# Editing a nanobody against a DjlA domain protein

The target is the co-chaperone DjlA N-terminal domain-containing protein from Acidaminococcus.

Target sequence: MYLRRLSQPAKEVFIDIAKYLCNADGIVDKREEKLLAAYGEELQMTISLDAPQKSLEALATNLNAATDRIQKRIVVFELMGLALVDGTYADEEKAFFKLLGEKLDLRPTFTERCEASIREYMAVQKEIDEVIFG

Starting nanobody, numbered sequentially along the chain: QVQLQESGGGLVQAGGSLRLSCAASGSSFLIIEMGWYRQAPGKEREQVAGINSRGSTNYADSVKGRFTISRDNDTVYLQMNSLKPEDTAVYYCAARVYRASPFFFGPLYWGQGTQVTVSS

Folding the sequences together gives this model.
Amino acid sequence: MYLRRLSQPAKEVFIDIAKYLCNADGIVDKREEKLLAAYGEELQMTISLDAPQKSLEALATNLNAATDRIQKRIVVFELMGLALVDGTYADEEKAFFKLLGEKLDLRPTFTERCEASIREYMAVQKEIDEVIFG
Amino acid sequence: QVQLQESGGGLVQAGGSLRLSCAASGSSFLIIEMGWYRQAPGKEREQVAGINSRGSTNYADSVKGRFTISRDNDTVYLQMNSLKPEDTAVYYCAARVYRASPFFFGPLYWGQGTQVTVSS
């Protein structure tokens, strides 16, 4: 599991960015609460629902300070998986990942490979379900 | 972890209606999509309808215009109108749960199924 390889400071910044990404419409709902509860269990963390959103610039600065090269890649990969999981990856999210990648000094080829790999995995899992269940 | 329980099946005359329900229960889960599948005796299981967390729906061609899927949080419904004998099957609720890294997209969870029988 890649998220467990993050340092504690990196995990905290990851959660702040995940909140930012999921709260693009400005409304905290039951979906966001359940997501954060799942992350809390997975990362063995207490996660506040009331923490104020930080700007993307502040989040990127904090992430740079808290992470090495591998951890930066883990965070971007995981956030992109979160963005793709329900079949959407709109222009706002693409702009978010472009800016985040630039702030983290990640090549566009890295973010493109993440998206392609995640989409391929999702397609394979759907095919396996079809093979097993009909 | 996640348990699905269907209800609302039964015997109905052709042209009639049924409404199926499925409630998800368990701890620490986020459902990203839910759906209904069916399996007639001697046939493969087929997807009937699906709905994602954003409310976007899809239907098998054989049920378009007759069946409607809807979702309220972790409960999914299938309204089945203008039922035909060919709709006779066991209907299964299915759900996909969000998984953290390395893979965000796990296998489907399944209910036990509910029998729908449409007499001619």
């Amino acid at each position: 599991m890649y998220l467990r390889r993050l340092s504690q400071p990196a995990k905290e910044v990851f959660i702040d960015i995940a909140k930012y990404l999921c709260n693009a419409d400005g409304i905290v709902d039951k979906r966001e609460e359940k997501l954060l509860a799942a992350y809390g269990e997975e990362l063995q963390m207490t996660i506040s629902l009331d923490a104020p959103q930080k700007s993307l610039e502040a989040l990127a600065t904090n992430l740079n300070a808290a992470t090495d090269r591998i951890q930066k890649r883990i965070v971007v990969f995981e956030l992109m998986g979160l963005a793709l999981v329900d079949g959407t990856y709109a222009d706002e999210e693409k702009a978010f990942f472009k800016l985040l990648g630039e702030k983290l000094d990640l090549r566009p080829t890295f973010t493109e490979r993440c998206e392609a790999s995640i989409r391929e995995y999702m397609a394979v899992q759907k095919e396996i379900d079809e093979v097993i269940f009909g | 972890q996640v348990q699905l329980q269907e209800s609302g099946g039964g015997l109905v005359q052709a042209g009639g209606s049924l409404r199926l329900s499925c409630a998800a229960s368990g701890s620490s889960f986020l459902i990203i999509e839910m759906g209904w599948y069916r399996q007639a005796p001697g046939k493969e299981r087929e997807q009937v309808a699906g709905i994602n967390s954003r409310g976007s729906t899809n239907y098998a061609d054989s049920v378009k215009g007759r069946f409607t899927i809807s979702r309220d949080n972790d409960t999914v419904y299938l309204q089945m109108n203008s039922l035909k004998p060919e709709d006779t099957a066991v209907y299964y609720c299915a759900a996909r749960v969000y998984r953290a890294s390395p893979f965000f997209f796990g296998p489907l969870y399944w209910g036990q199924g509910t029998q729908v029988t449409v007499s001619s």

All structures and outcomes here are computed rather than measured, with each effect judged at a predicted interface.

## The CDR2 edge and the CDR3 aromatics

The first design carries Arg54Glu in the binder's CDR2, and the edit is predicted to be harmless. Arg54 forms a salt bridge with target Asp86 and a hydrogen bond with target Thr88. Glutamate still rests against Thr88 but puts a negative charge beside Asp86. Tolerance of this reversal suggests that the salt bridge contributes little. The starting sequence remains the incumbent.

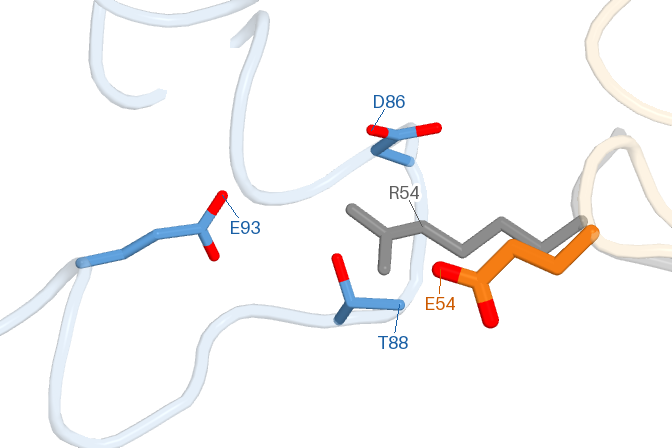
Arg54Glu near target Asp86, Thr88 and Glu93, with the old side chain in gray, the new one in orange and target residues in blue. The close-ups each come from a single predicted structure, whose polar contacts are dashed; some don't hold up in repeat predictions, and the text doesn't count them.

Phe104His/Pro107His, both in CDR3, comes out behind in the prediction and is dropped. Phe104 lies against target Phe77, Glu78, Gly81 and Ile118, whereas histidine leaves that patch and only grazes target Met1 and Glu42. His107 also loosens the proline's contact with target Gln125. A more polar ring probably suits the largely hydrophobic patch less well, though either edit could be responsible.

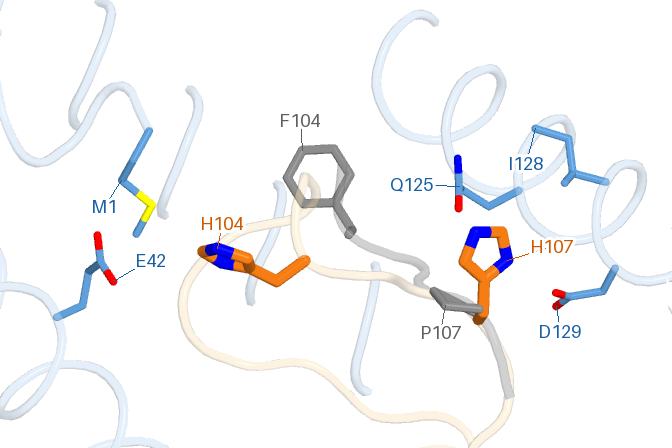
Phe104His/Pro107His near target Met1, Glu42, Gln125, Ile128 and Asp129, with the old binder laid onto the new pose.

Tyr98Ser, in CDR3, is computed to be unfavorable. The tyrosine nestles among target Leu35, Tyr39, Leu82 and Val85 and hydrogen-bonds to Tyr39. Serine keeps a hydroxyl but makes no lasting contact, presumably because it is too short to reach. Tyr98 stays.

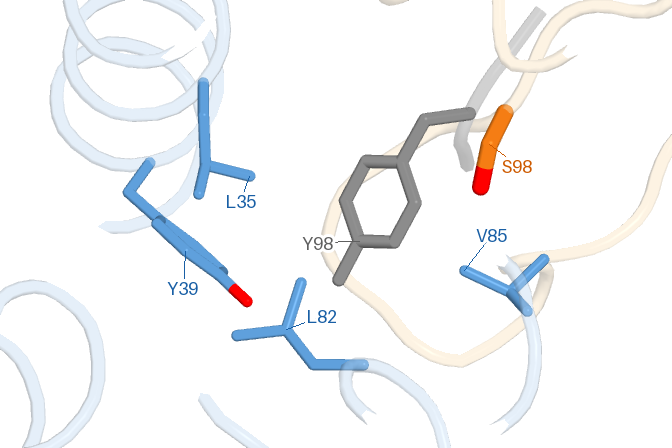
Tyr98Ser beside target Leu35, Tyr39, Leu82 and Val85.

Asn52Lys/Phe105Val, in CDR2 and CDR3, scores about level with the incumbent and is not adopted. Lysine gives up the asparagine's hydrogen bond to the backbone of target Asp86. Valine keeps Phe105's contacts with target Met122 and Gln125 and adds Val85, but loses Tyr121 and Lys126. Binder Ser53 gains a hydrogen bond to Asp86 and binder Ser101 meets target Phe77, which may offset the losses.

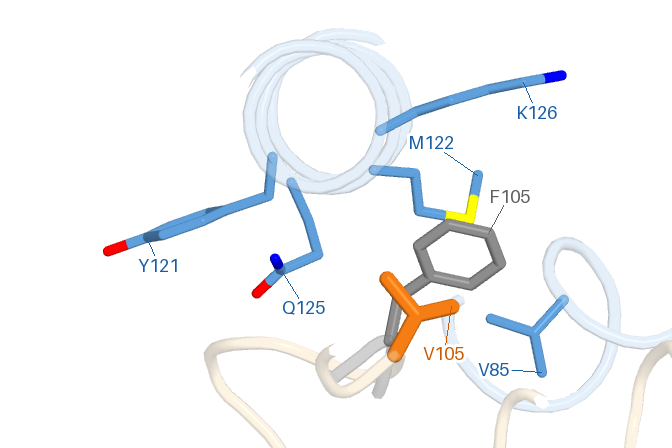
Phe105Val beside target Val85, Tyr121, Met122, Gln125 and Lys126.

For Tyr98Leu, the predicted effect is negative. Leucine only brushes target Leu35 and Leu82, and the contacts with Tyr39 and Val85 disappear. Together with the serine result, this suggests that neither a hydroxyl nor hydrophobicity is enough without the reach of the ring. The incumbent is unchanged.

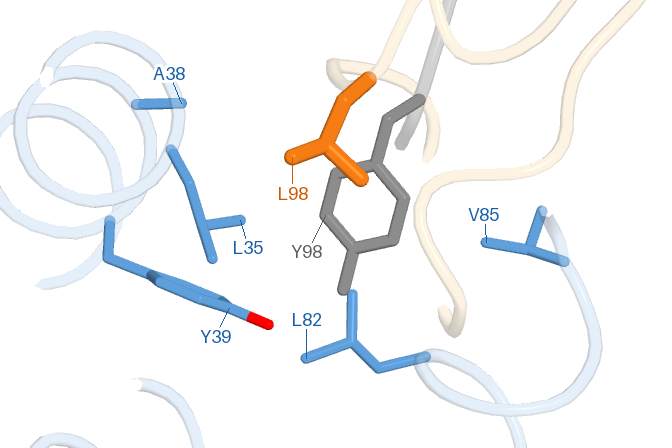
Tyr98Leu beside target Leu35, Ala38, Tyr39, Leu82 and Val85.

## Around target Arg31 and Gln125

Ser53His, in CDR2, is computed to be neutral. Serine hydrogen-bonds to target Arg31, while histidine both bonds to and leans against Arg31 and Asp86. Neighboring binder Arg54 loses its packing with Asp86, so the larger residue may simply trade one contact for another. Ser53 is retained.

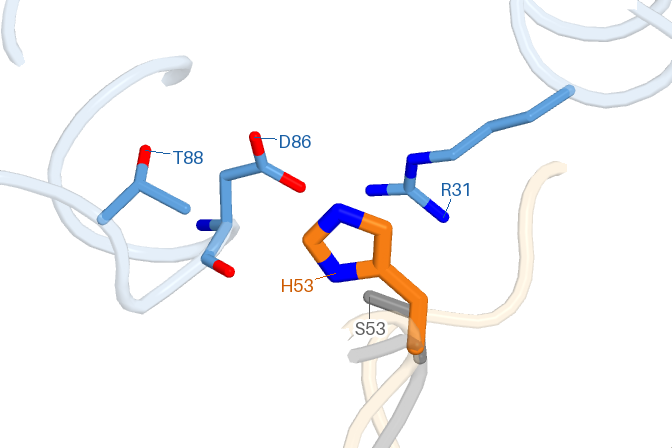
Ser53His beside target Arg31, Asp86 and Thr88.

Phe29Leu/Gly106Ala, in CDR1 and CDR3, is inferior by the score and is set aside. Either residue at binder position 29 just skims target Lys34. Ala106 turns the glycine's faint contact with target Gln125 into a backbone hydrogen bond, but binder Pro107 slips off Gln125, and binder Arg54 sits near the similarly charged target Arg31. These small shifts do not clearly explain the loss.

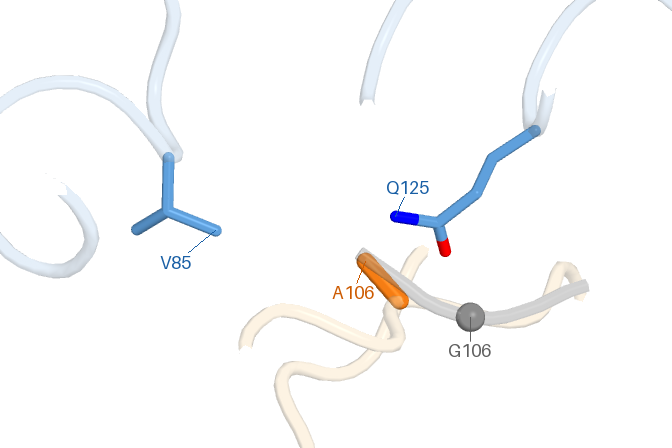
Gly106Ala near target Val85 and Gln125.

## CDR1 and the CDR3 loop against the target helices

Ser28Gly/Pro102Phe, in CDR1 and CDR3, comes out ahead in the prediction and becomes the incumbent. Glycine gives up the serine's hydrogen bond to target Glu41. Pro102 has no consistent partner, whereas Phe102 makes a backbone hydrogen bond with target Tyr121. Nearby, binder Arg99 gains a salt bridge and binder Ser101 a backbone hydrogen bond, both with target Glu42. Removing proline frees a backbone NH and may let the loop settle differently, but the two edits are not tested apart.

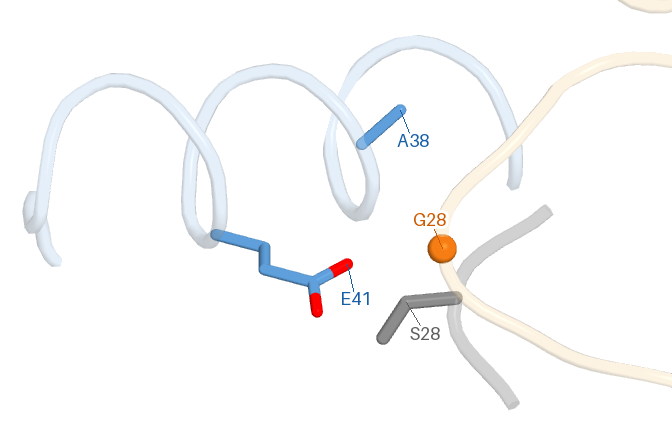
Ser28Gly beside target Ala38 and Glu41.

Pro107Asn, in CDR3, is predicted to be very harmful and is discarded. The proline has only glancing contact with target Gln125 and Asp129, and asparagine has none that persists. Further away, binder Tyr98 loses its packing with target Tyr39, and binder Arg99 and Ser101 lose bonds to target Glu42, although binder Phe102 gains hydrophobic contacts. The proline's rigidity therefore seems to matter for the shape of the whole loop.

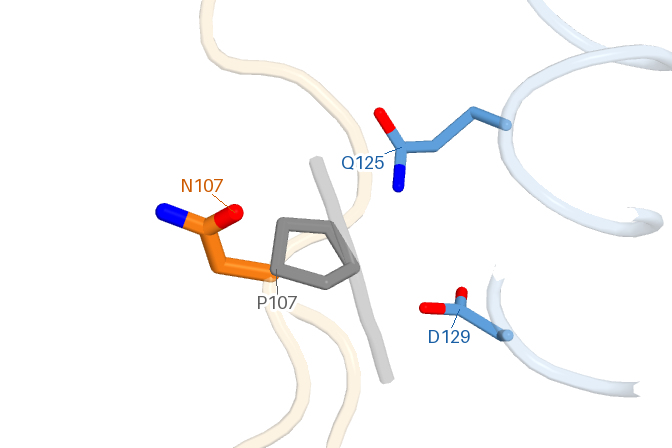
Pro107Asn near target Gln125 and Asp129.

Gly28Ala/Arg96Ser, in CDR1 and CDR3, falls far behind in the prediction. In the incumbent, Gly28 sits lightly by target Ala38 and Glu41, and Arg96 forms a salt bridge with target Asp129. The edited binder cannot be placed reliably, so its contacts are unknown. Losing the charge pair is a plausible cause, though the added methyl at position 28 may contribute. Neither edit is kept.

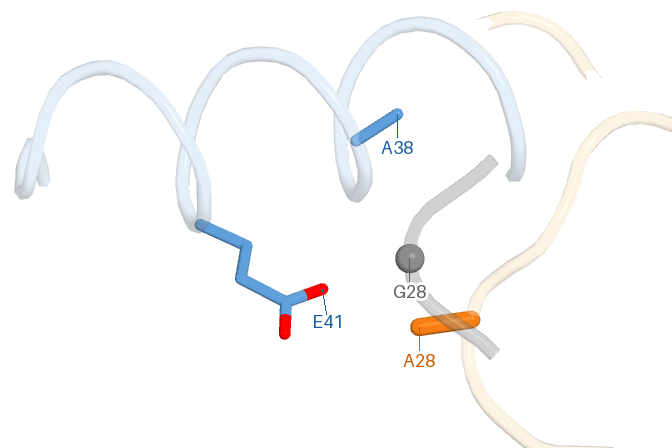
Gly28Ala near target Ala38 and Glu41.

Phe103Trp/Gly106Asp, both in CDR3, has a strongly negative predicted effect. Tryptophan keeps the phenylalanine's contacts with target Tyr2 and Tyr121, adds Phe77 and hydrogen-bonds to Glu78. Asp106 loses the glycine's light contact with target Gln125, and the bonds from binder Arg99 and Ser101 to target Glu42 vanish. Aspartate may disturb a turn that prefers glycine, or the larger ring may displace the loop. The incumbent stands.

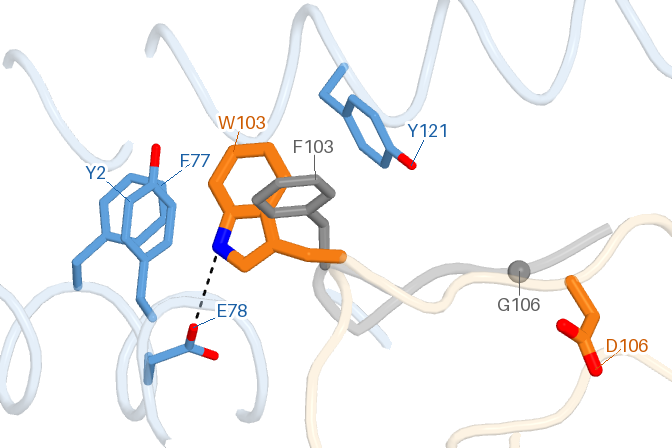
Phe103Trp/Gly106Asp near target Tyr2, Phe77, Glu78 and Tyr121.

Ala100Gly/Phe103Leu, also in CDR3, is computed to be favorable and takes over as the incumbent. Gly100 loses the alanine's backbone hydrogen bond to target Glu42. Leu103 retains target Tyr2 and Tyr121, adds Met1 and Phe77, and makes a backbone hydrogen bond with Tyr121. Binder Arg99 and Ser101 release Glu42, while Ser101 bonds to target Glu78 and binder Phe102 moves against target Phe77. The loop appears to reseat, perhaps helped by glycine's flexibility, and the bonds to Glu42 look dispensable.

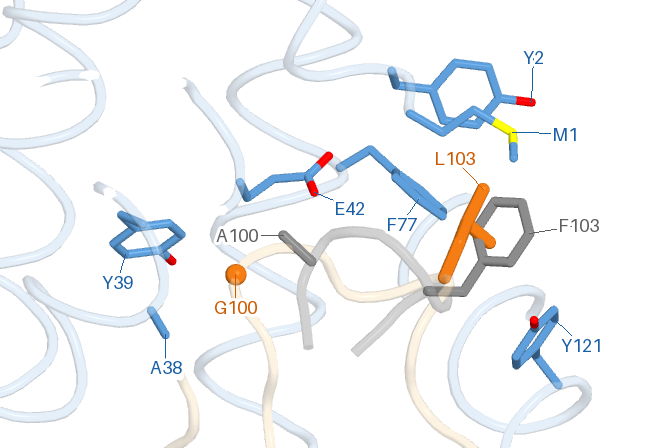
Ala100Gly/Phe103Leu among target Met1, Tyr2, Ala38, Tyr39, Glu42, Phe77 and Tyr121.

Phe102Tyr, in CDR3, is far inferior by the score. In the incumbent, Phe102 is surrounded by target Phe77, Gly81, Val85, Ile118, Tyr121 and Met122, with a backbone hydrogen bond to Glu78. Tyrosine holds none of these contacts. The likely reason is that this hydrophobic pocket has no room or partner for a hydroxyl, so the whole ring stays out. Phe102 remains.

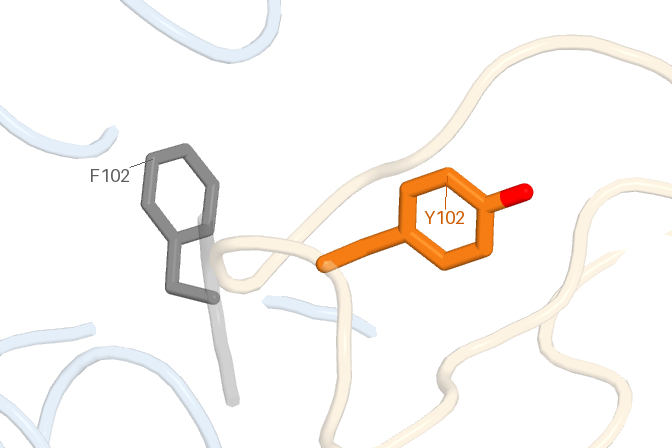
Phe102Tyr with the old binder laid onto the new pose and no target residue close enough to be drawn.

Tyr98Glu/Pro107Lys, both in CDR3, is computed to be strongly unfavorable and is rejected. The prediction yields no trustworthy arrangement of the complex. Glutamate replaces the ring that fills the site around target Leu35, Tyr39, Leu82 and Val85, and lysine replaces the proline near target Gln125 and Asp129. Single edits at both positions have already scored lower, so both may contribute.

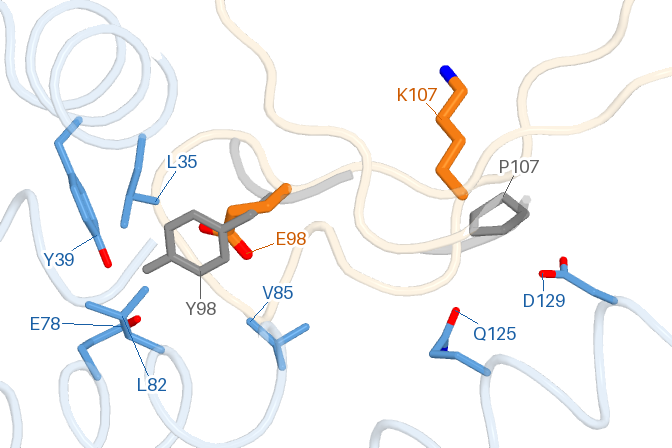
Tyr98Glu/Pro107Lys near target Leu35, Tyr39, Glu78, Leu82, Val85, Gln125 and Asp129.

## Hydrophobic contacts of CDR1 and CDR3

Leu30Ile, in CDR1, makes essentially no difference in the prediction. Both isomers lie against target Arg31, Lys34 and Leu35. Binder Ile31 gains a backbone hydrogen bond to target Arg31, while binder Arg54 loses its bond to target Thr88. This surface seems indifferent to where the side chain branches, and the incumbent keeps leucine.

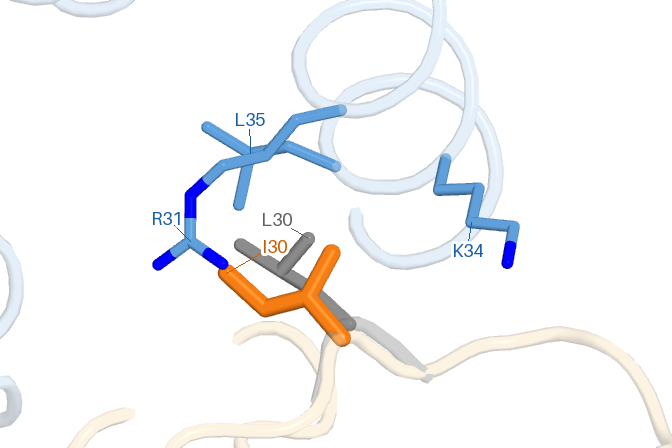
Leu30Ile beside target Arg31, Lys34 and Leu35.

Leu30Phe/Asn52Met, in CDR1 and CDR2, is predicted to be harmful and is not carried forward. Phenylalanine meets the same target residues as leucine. Methionine loses the hydrogen bond to the backbone of target Asp86 and only skirts Val85, Asp86 and Gly87. The design with Lys52 loses that bond at no net cost, so the bond alone is an uncertain explanation, and the bulk of Phe30 could also matter.

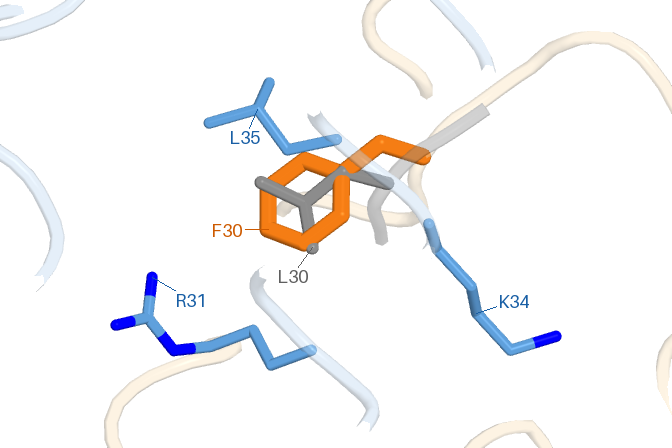
Leu30Phe beside target Arg31, Lys34 and Leu35.

Leu103Phe, which restores the original CDR3 residue, is superior by the score and becomes the incumbent. The ring keeps the leucine's contacts with target Met1, Tyr2, Phe77 and Tyr121 and adds Glu78, though the backbone hydrogen bond to Tyr121 goes. A flat aromatic probably fits these aromatic neighbors better. This design differs from the Ser28Gly/Pro102Phe incumbent only by Ala100Gly, so the gain from Ala100Gly/Phe103Leu can be traced to the glycine.

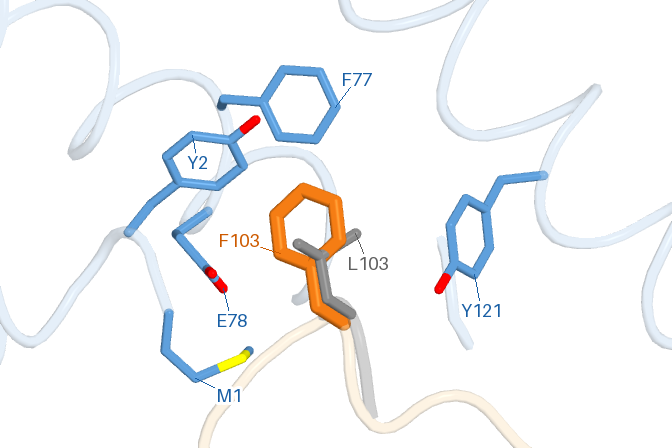
Leu103Phe among target Met1, Tyr2, Phe77, Glu78 and Tyr121.

Ile32Thr/Tyr98Asp, in CDR1 and CDR3, comes out far behind in the prediction and is dropped. No dependable binding geometry emerges. Ile32 and Tyr98 both cover target Val85, and the tyrosine also engages Leu35, Tyr39 and Leu82. A polar residue and a short acid are probably poor partners for this hydrophobic surface, though their separate costs are unknown.

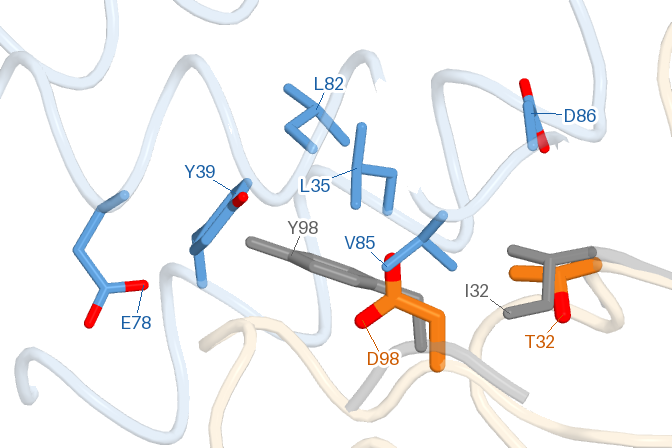
Ile32Thr/Tyr98Asp near target Leu35, Tyr39, Glu78, Leu82, Val85 and Asp86.

## The interface as a whole

The best design overall is the incumbent produced by Leu103Phe, which carries Ser28Gly/Ala100Gly/Pro102Phe relative to the start. It is far superior to the starting nanobody by the score, and its interface is predicted with confidence.

Final sequence: QVQLQESGGGLVQAGGSLRLSCAASGSGFLIIEMGWYRQAPGKEREQVAGINSRGSTNYADSVKGRFTISRDNDTVYLQMNSLKPEDTAVYYCAARVYRGSFFFFGPLYWGQGTQVTVSS

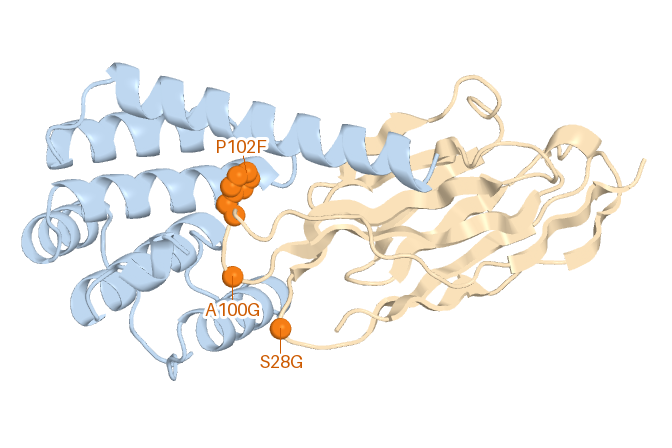
The whole final complex, with the target in pale blue, the binder in pale orange and the side chains that differ from the start as orange spheres.

The predictions favor a binder whose CDR3 lays aromatic rings against the target's helices. Binder position 98 wants tyrosine, which spans target Leu35, Tyr39, Leu82 and Val85 and bonds to Tyr39. Position 102 wants phenylalanine in the pocket around target Phe77, Gly81 and Ile118. It takes over much of the patch first held by binder Phe104, which ends up against target Met1 and Glu42. Position 103 prefers phenylalanine to leucine beside target Tyr2 and Tyr121.

Loop shape appears to matter too, with Gly100 and Pro107 favored despite little direct contact. Binder Arg96, paired with target Asp129, is worth keeping along with Gly106 and Ile32, although each is changed only alongside another edit. The edges are more forgiving: position 30 accepts leucine or isoleucine, and CDR2 tolerates His53 or Glu54 without predicted gain.

The predictions argue against small, aliphatic or acidic residues at binder position 98, a hydroxyl on the ring at 102, and replacing the proline at 107.